Questions and answers on an antibody Fv for a PqqD family protein

What is the target, and how does the starting design sit on it? The target is a bacterial PqqD family protein, a small fold of helices and strands, and the binder is an antibody Fv, a heavy-chain and a light-chain variable domain. Residues are numbered sequentially along each chain as shown.

Target: MKRKESFLLQQVGDENLLVPIGAQVMDTNGIITLNASAVLIWEQLVEEKTEAELAAGLVERFDVGHDRAVADVRTFIGELRENGLLA

Starting design: VH: EVQLQQSGAELVKPGASVKLSCTASGFSIKSSEMHWVKQRPEQGLEWIGRIDPDNGETKYDPKFQGKATITADTSSNSAYLQLSSLTSEDTAVYYCSRESFIAGLLYWGQGTLVTVSA VL: DIQMTQSPSSLSASLGGKVTITCKASQDVSNKLAWYQHKPGKGPRLLIHYASNLRPGIPSRFSGSGSGRDYSFSISNLEPEDIATYYCLQERDLYTFGGGTKLEIK

Every structure and every change in binding described here is a computer model's prediction; nothing was observed in an experiment.

In the starting model, the heavy chain covers the target's helices. F101 in CDR-H3 lies against target S37, A38, D72, T75, F76 and E79, I102 beside it reaches I32, E79, L80 and N83, and CDR-H2 D54 forms a salt bridge with target R61. The light chain takes the edge: Y50 packs on I31 and T33, while K32 and R55 pair with the acids E15 and E82. Each candidate below changes the best design so far.

What happens with heavy-chain I102→V, a trim of one carbon in CDR-H3? This candidate is a better predicted binder, and it becomes the best design so far. I102 touched target I32, E79, L80 and N83; V102 touches L34, F76 and E79 instead, and its backbone hydrogen bond to E79 stays. The smaller side chain may simply fit this spot more easily.

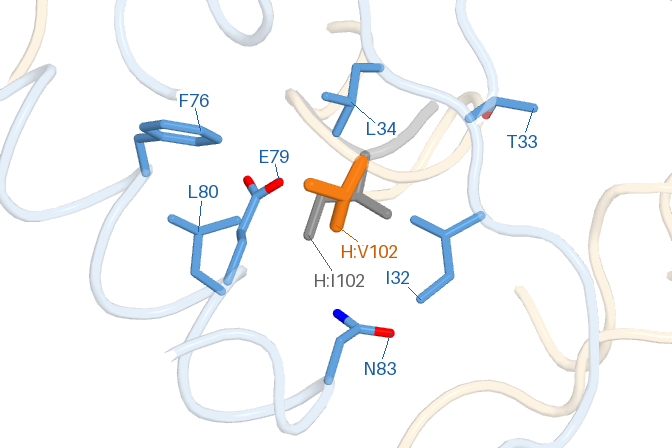
Heavy-chain I102→V, with the old side chain in gray, the new one in orange and target residues including I32, L34, F76 and E79 in blue. Throughout, dashed lines are the polar contacts of just the one model drawn; the text counts only contacts that most of the models share.

What if heavy-chain K30→R in CDR-H1 is combined with V102→I, which restores the isoleucine? The pair is a poorer predicted binder and is dropped. R30 repeats what K30 did, a side-chain hydrogen bond to the backbone of target F62 and packing on V64. I102 regains I32, L80 and N83 and adds a backbone hydrogen bond to T33, so the contact list grows while the prediction falls. The contacts do not explain that.

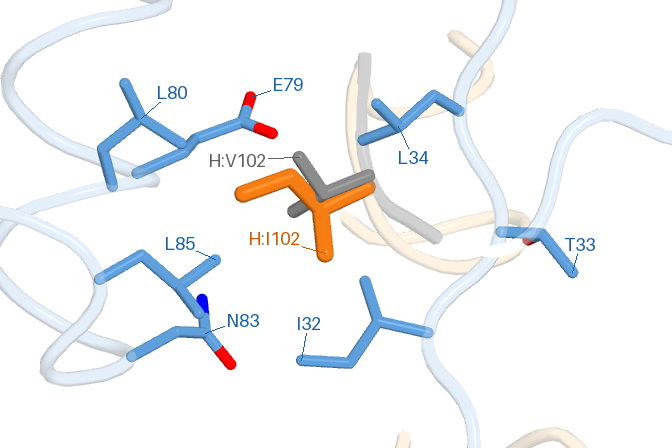
Heavy-chain V102→I, with target residues including I32, T33, E79 and L80.

Can threonine serve at two sites at once, heavy-chain S28→T in CDR-H1 and light-chain N53→T in CDR-L2? With both replacements, the design is a better predicted binder, and both are kept. S28 packed on target R68 and had a backbone hydrogen bond to D72; T28 gives up that bond but packs on V64, R68 and D72. T53 keeps the side-chain hydrogen bond to the backbone of I31 and now packs on N29 as well as G30. Threonine's extra methyl group probably helps it fill space, though the two effects cannot be separated.

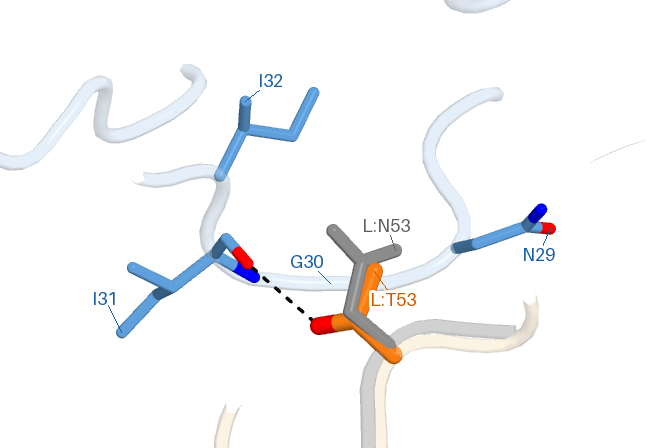
Light-chain N53→T, with target residues N29, G30, I31 and I32.

What do heavy-chain K30→I and S100→G do together? They make a better predicted binder, and both are carried forward. K30 had a side-chain hydrogen bond to the backbone of target F62 and packed on F62 and V64; I30 loses the bond and keeps the packing. S100, in CDR-H3, sits only at the fringe of N35 and E79, and so does G100. A plausible reason is that a greasy side chain suits F62 and V64 better than a charged one, but glycine may share the credit.

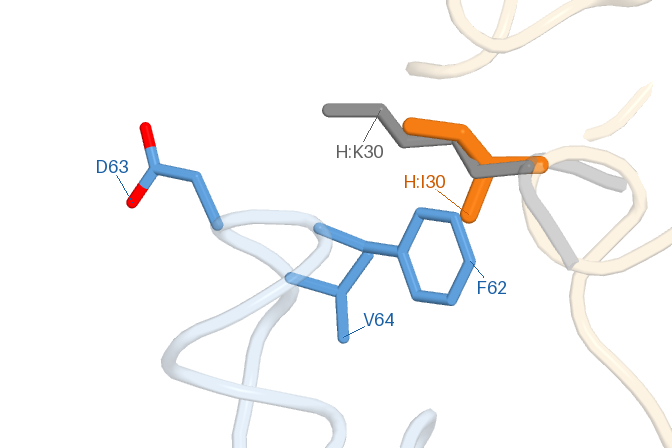
Heavy-chain K30→I, with target residues F62, D63 and V64.

What about three replacements at or beyond the rim: heavy-chain F27→M and E33→P in CDR-H1, and light-chain N31→F in CDR-L1? The trio is a better predicted binder and is kept. Position 27 has only slight contact with target A71, D72 and T75 before and after, and the other two have no steady contact either way. Nearby, heavy-chain T28 gains a hydrogen bond to D72 and light-chain K32 a salt bridge with D14, while S31 loses a backbone bond to N35. The direct contacts do not show which replacement matters.

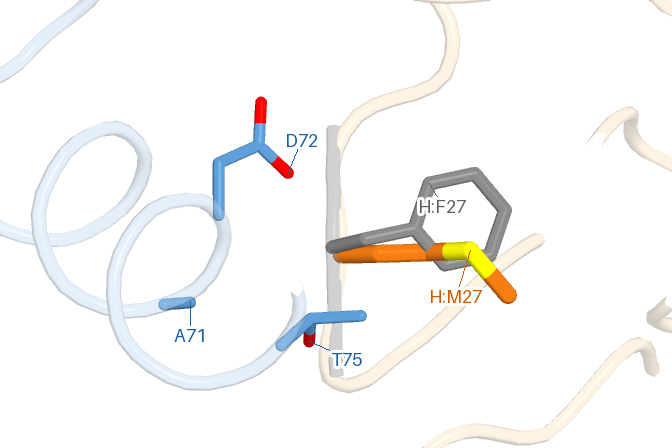
Heavy-chain F27→M, with target residues A71, D72 and T75.

Does bulk help, with heavy-chain G100→R in CDR-H3 and light-chain Y50→W in CDR-L2? This candidate is a far poorer predicted binder, so neither is kept. R100 does form a salt bridge with target E79, and W50 still packs on L17, I31 and T33 as Y50 did. Yet F101 loses T75, Y107 stops packing on E79, and T28 loses its hydrogen bond to D72. Perhaps the added bulk disturbs its neighbors, though the pair does not reveal which replacement is to blame.

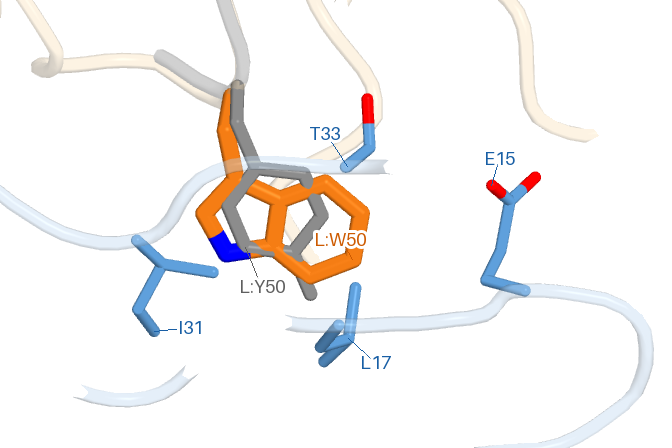
Light-chain Y50→W, with target residues E15, L17, I31 and T33.

How much does the charge at the base of CDR-H3 matter, if heavy-chain R98→S is made alone? The result is a poorer predicted binder, and R98 stays. R98 forms a salt bridge with target D72; S98 has no steady contact with the target. Serine carries no charge to pair with the aspartate, which probably accounts for the loss.

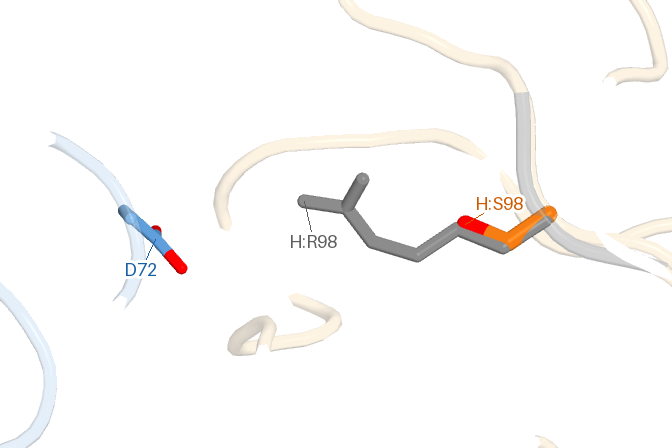
Heavy-chain R98→S, with target residue D72.

Can a small polar residue replace the large aromatic one, heavy-chain F101→T? Alone, this replacement gives a poorer predicted binder, and it is not kept. F101 packs on target S37, A38, D72, T75, F76 and E79; T101 packs only on F76. The backbone bonds to N35 and E79 survive, and T101 even adds a side-chain hydrogen bond to E79. Threonine is likely too small to cover the same surface.

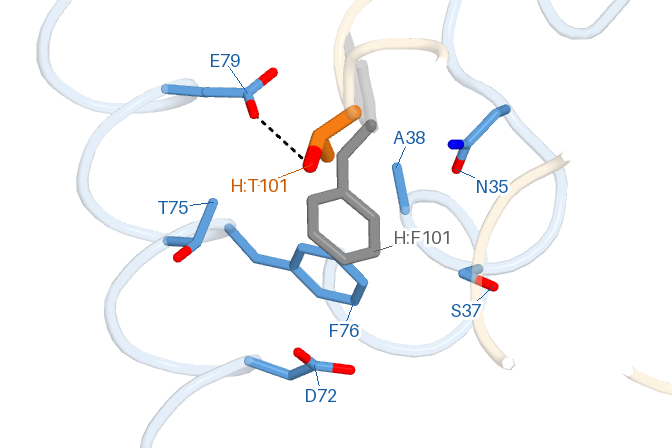
Heavy-chain F101→T, with target residues including S37, A38, T75, F76 and E79.

What follows from heavy-chain S31→K in CDR-H1 with light-chain S52→A in CDR-L2? The pair is a far poorer predicted binder, and both are dropped. S31 hydrogen-bonds to target D72 through its side chain; K31 loses that bond, though it keeps a backbone bond to S37 and packing on F62. D54 also loses its salt bridge with R61 and its packing on F62. Light-chain position 52 merely grazes N29 in both versions. Lysine's length may crowd this corner, but the pairing leaves some doubt.

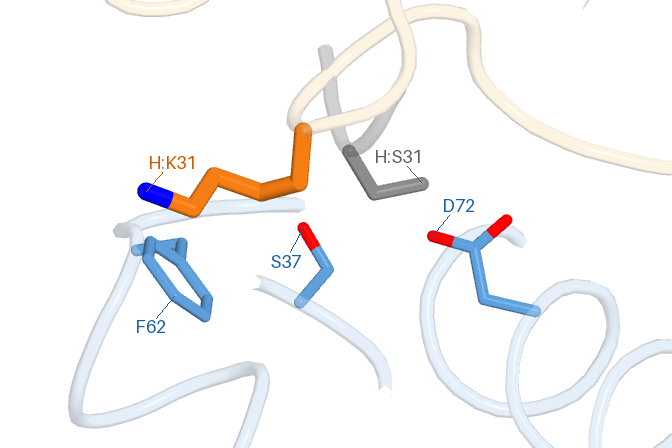
Heavy-chain S31→K, with target residues S37, F62 and D72.

And if S31→K comes instead with two other CDR-H1 replacements on the heavy chain, M27→F and S32→L? This candidate, too, is a far poorer predicted binder and goes no further. K31 is left with faint contact to target S37, L32 loses the hydrogen bond S32 made to N35, and D54 again lets go of R61 and F62. I29 gains packing on L58, V64 and R68, which does not make up for it. Leucine's side chain cannot hydrogen-bond as serine's can, which may be part of the cost.

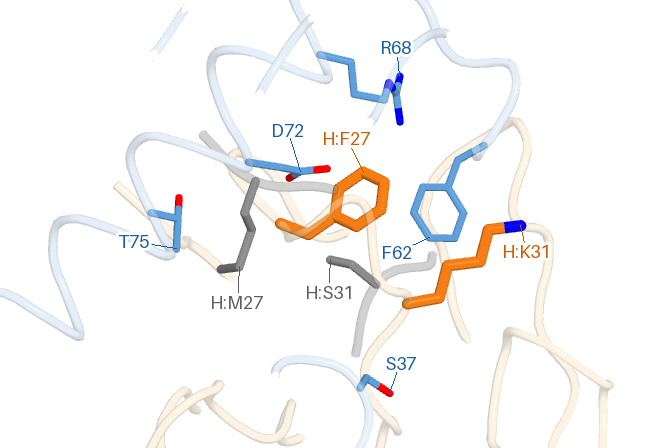
Heavy-chain S31→K and M27→F, with target residues S37, F62, R68, D72 and T75.

Does the light chain need its proline, or will P56→G in CDR-L2 do? The candidate is about an equal predicted binder, so the best design so far is unchanged. P56 packs on target E82 and N83; G56 has a backbone hydrogen bond to N83 instead. One contact seems to stand in for the other.

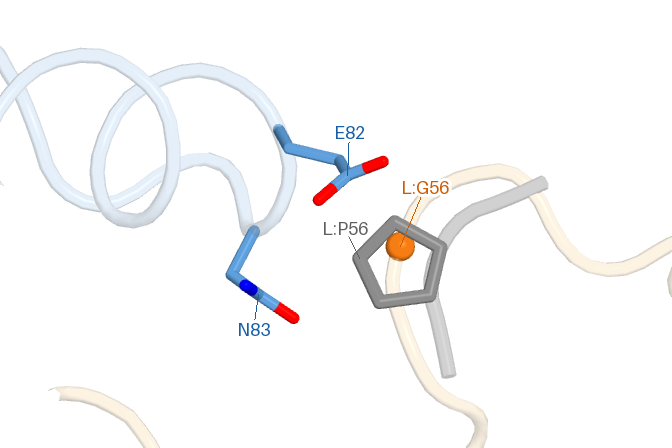
Light-chain P56→G, with target residues E82 and N83.

What if two earlier residues return to the heavy chain together, through I30→K and V102→I? The design becomes a poorer predicted binder, and neither returns. K30 recovers its hydrogen bond to the backbone of target F62 and packs on V64, and I102 again reaches I32, L80 and N83. Elsewhere, T28 loses its hydrogen bond to D72 and light-chain H49 its contacts with T33. Those losses may outweigh the gains.

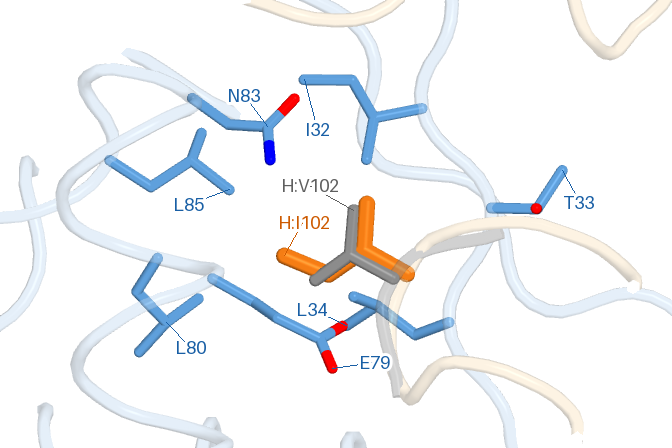
Heavy-chain V102→I, with target residues including I32, T33, E79 and L80.

Would more polar side chains work, with heavy-chain V102→N and light-chain L54→N and P56→K? The trio is a far poorer predicted binder and is rejected. V102 packs on target E79, L54 has a backbone hydrogen bond to N29, and P56 packs on E82 and N83. The model cannot place the new complex reliably, so there are no new contacts to read and no clear reason to give.

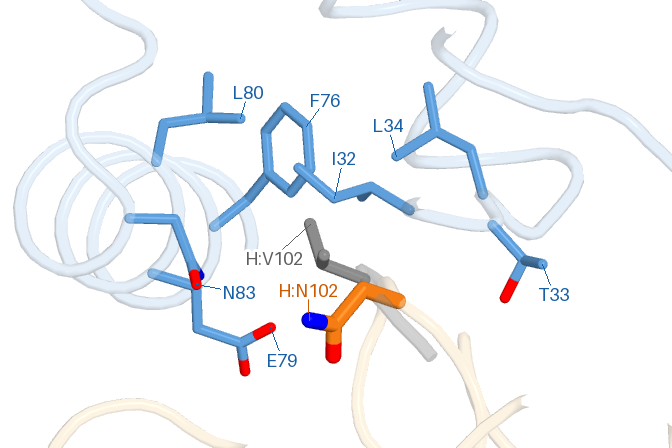
Heavy-chain V102→N, with target residues including L34, F76, E79 and L80.

Is a positive charge enough at position 98, if heavy-chain R98→K is paired with light-chain Y50→N? Together they make a poorer predicted binder, and both are dropped. K98 makes no steady contact, so the salt bridge to target D72 is gone. N50 swaps packing on L17, I31 and T33 for hydrogen bonds to T33 and the backbone of I31. Lysine is shaped differently from arginine and may not reach the aspartate as well, but asparagine could also contribute.

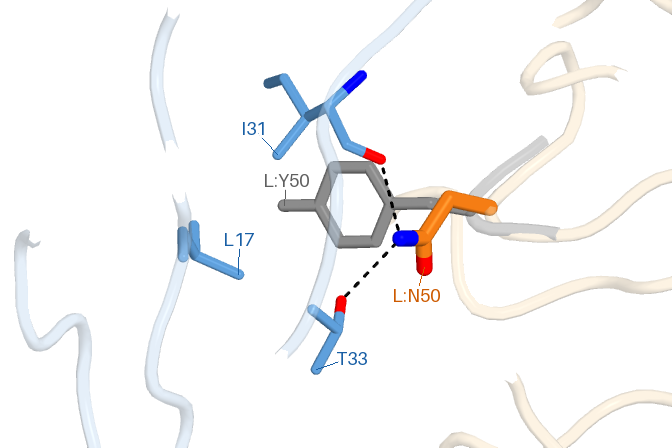
Light-chain Y50→N, with target residues L17, I31 and T33.

Can phenylalanine stand in twice, as heavy-chain L106→F in CDR-H3 and light-chain Y50→F? This candidate is about an equal predicted binder, and the best design so far stands. F50 packs on target L17, I31 and T33 just as Y50 does, which fits with both being aromatic. F106 loses L106's packing on E79, and light-chain R55 loses its salt bridge with E82, with little net effect.

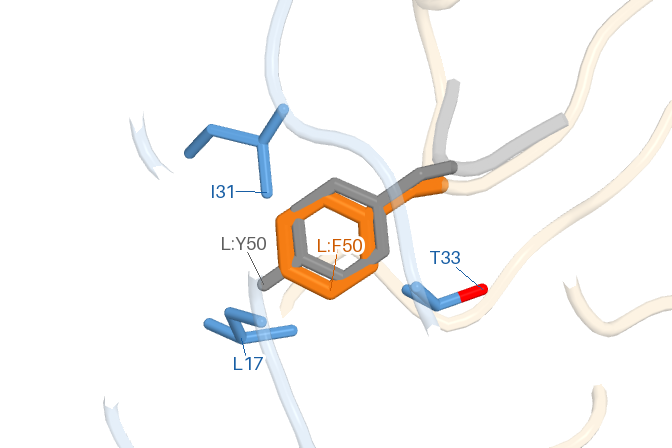
Light-chain Y50→F, with target residues L17, I31 and T33.

How do heavy-chain T28→F in CDR-H1 and Y107→R in CDR-H3 fare? As a pair they give a poorer predicted binder, and they are set aside. F28 keeps packing on target R68 and the backbone bond to D72, but loses T28's side-chain hydrogen bond to D72, which phenylalanine cannot make. Y107 hydrogen-bonds to and packs on E79; R107 has no steady contact, despite its opposite charge. Either loss could matter.

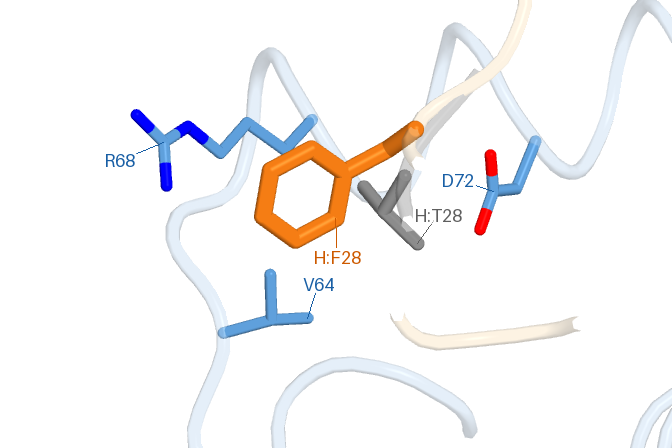
Heavy-chain T28→F, with target residues V64, R68 and D72.

What do heavy-chain I30→L and light-chain T53→D do? The candidate is a poorer predicted binder and is not adopted. L30 packs on target F62 as I30 does. D53 loses the side-chain hydrogen bond to the backbone of I31 and the packing on N29. Aspartate's negative charge may suit this loop less well than neutral threonine, though leucine is not cleared.

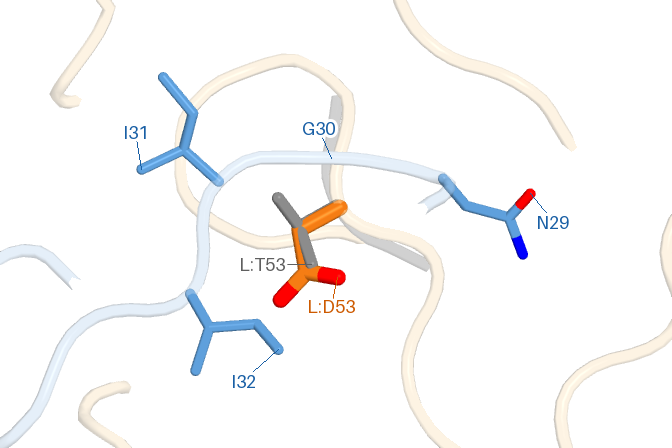
Light-chain T53→D, with target residues N29, G30, I31 and I32.

And heavy-chain D54→N in CDR-H2, with light-chain Y50→F? Together they are a poorer predicted binder, and D54 and Y50 remain. D54 forms a salt bridge with target R61 and packs on F62; N54 only brushes F62. F50 again matches Y50's contacts. Asparagine has no charge to offer the arginine, which is the likelier cause, though not an isolated one.

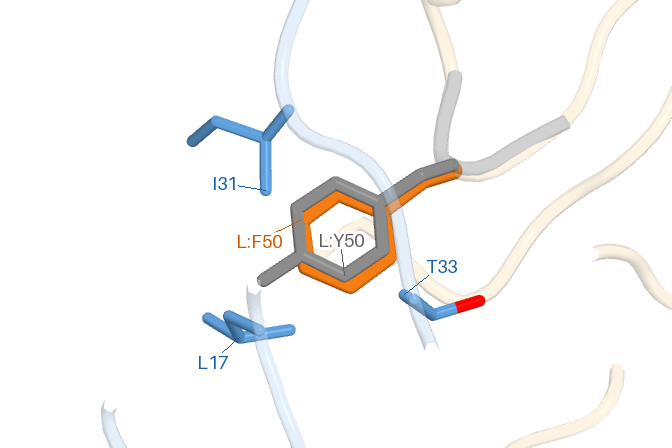
Light-chain Y50→F, with target residues L17, I31 and T33.

Which design is the overall best? It is the one carrying heavy-chain F27→M, S28→T, K30→I, E33→P, S100→G and I102→V, with light-chain N31→F and N53→T. It is a far better predicted binder than the starting design, and its modelled interface is moderately confident.

Final design: VH: EVQLQQSGAELVKPGASVKLSCTASGMTIISSPMHWVKQRPEQGLEWIGRIDPDNGETKYDPKFQGKATITADTSSNSAYLQLSSLTSEDTAVYYCSREGFVAGLLYWGQGTLVTVSA VL: DIQMTQSPSSLSASLGGKVTITCKASQDVSFKLAWYQHKPGKGPRLLIHYASTLRPGIPSRFSGSGSGRDYSFSISNLEPEDIATYYCLQERDLYTFGGGTKLEIK

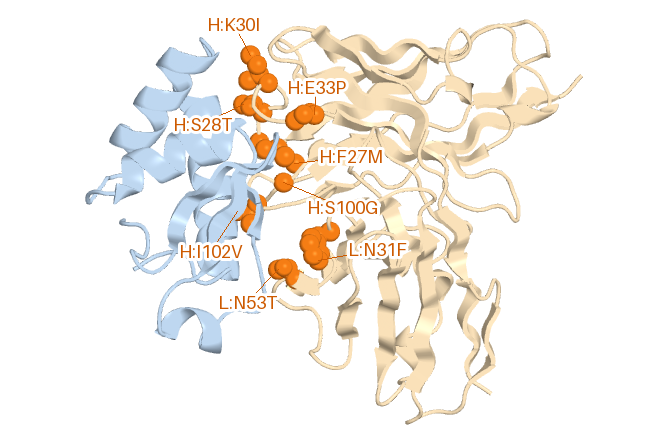
The whole final complex, with the target in pale blue, the binder in pale orange and the side chains that differ from the start as orange spheres.

What, then, does this target want from a binder? The predictions favor a large aromatic at heavy-chain 101, spread over the target's helices, and an arginine at 98 to pair with D72; each was tested alone. Beside them, valine at 102 is favored over isoleucine, whose extra contacts never come with a better prediction. In CDR-H1, they favor a small hydrogen-bonding residue at 31, since lysine appears only in far poorer candidates, threonine at 28, and a greasy residue at 30, facing F62. An acid at 54 to meet R61 also looks useful. On the light chain, an aromatic at 50 and threonine at 53 suit the target's I31 edge, while position 56 accepts proline or glycine. The predictions advise against bulk at 100, lysine at 31, and the loss of charge at 98 or 54. Where replacements were made together, as at 28, 30, 50, 53, 54 and 100, these lessons remain tentative.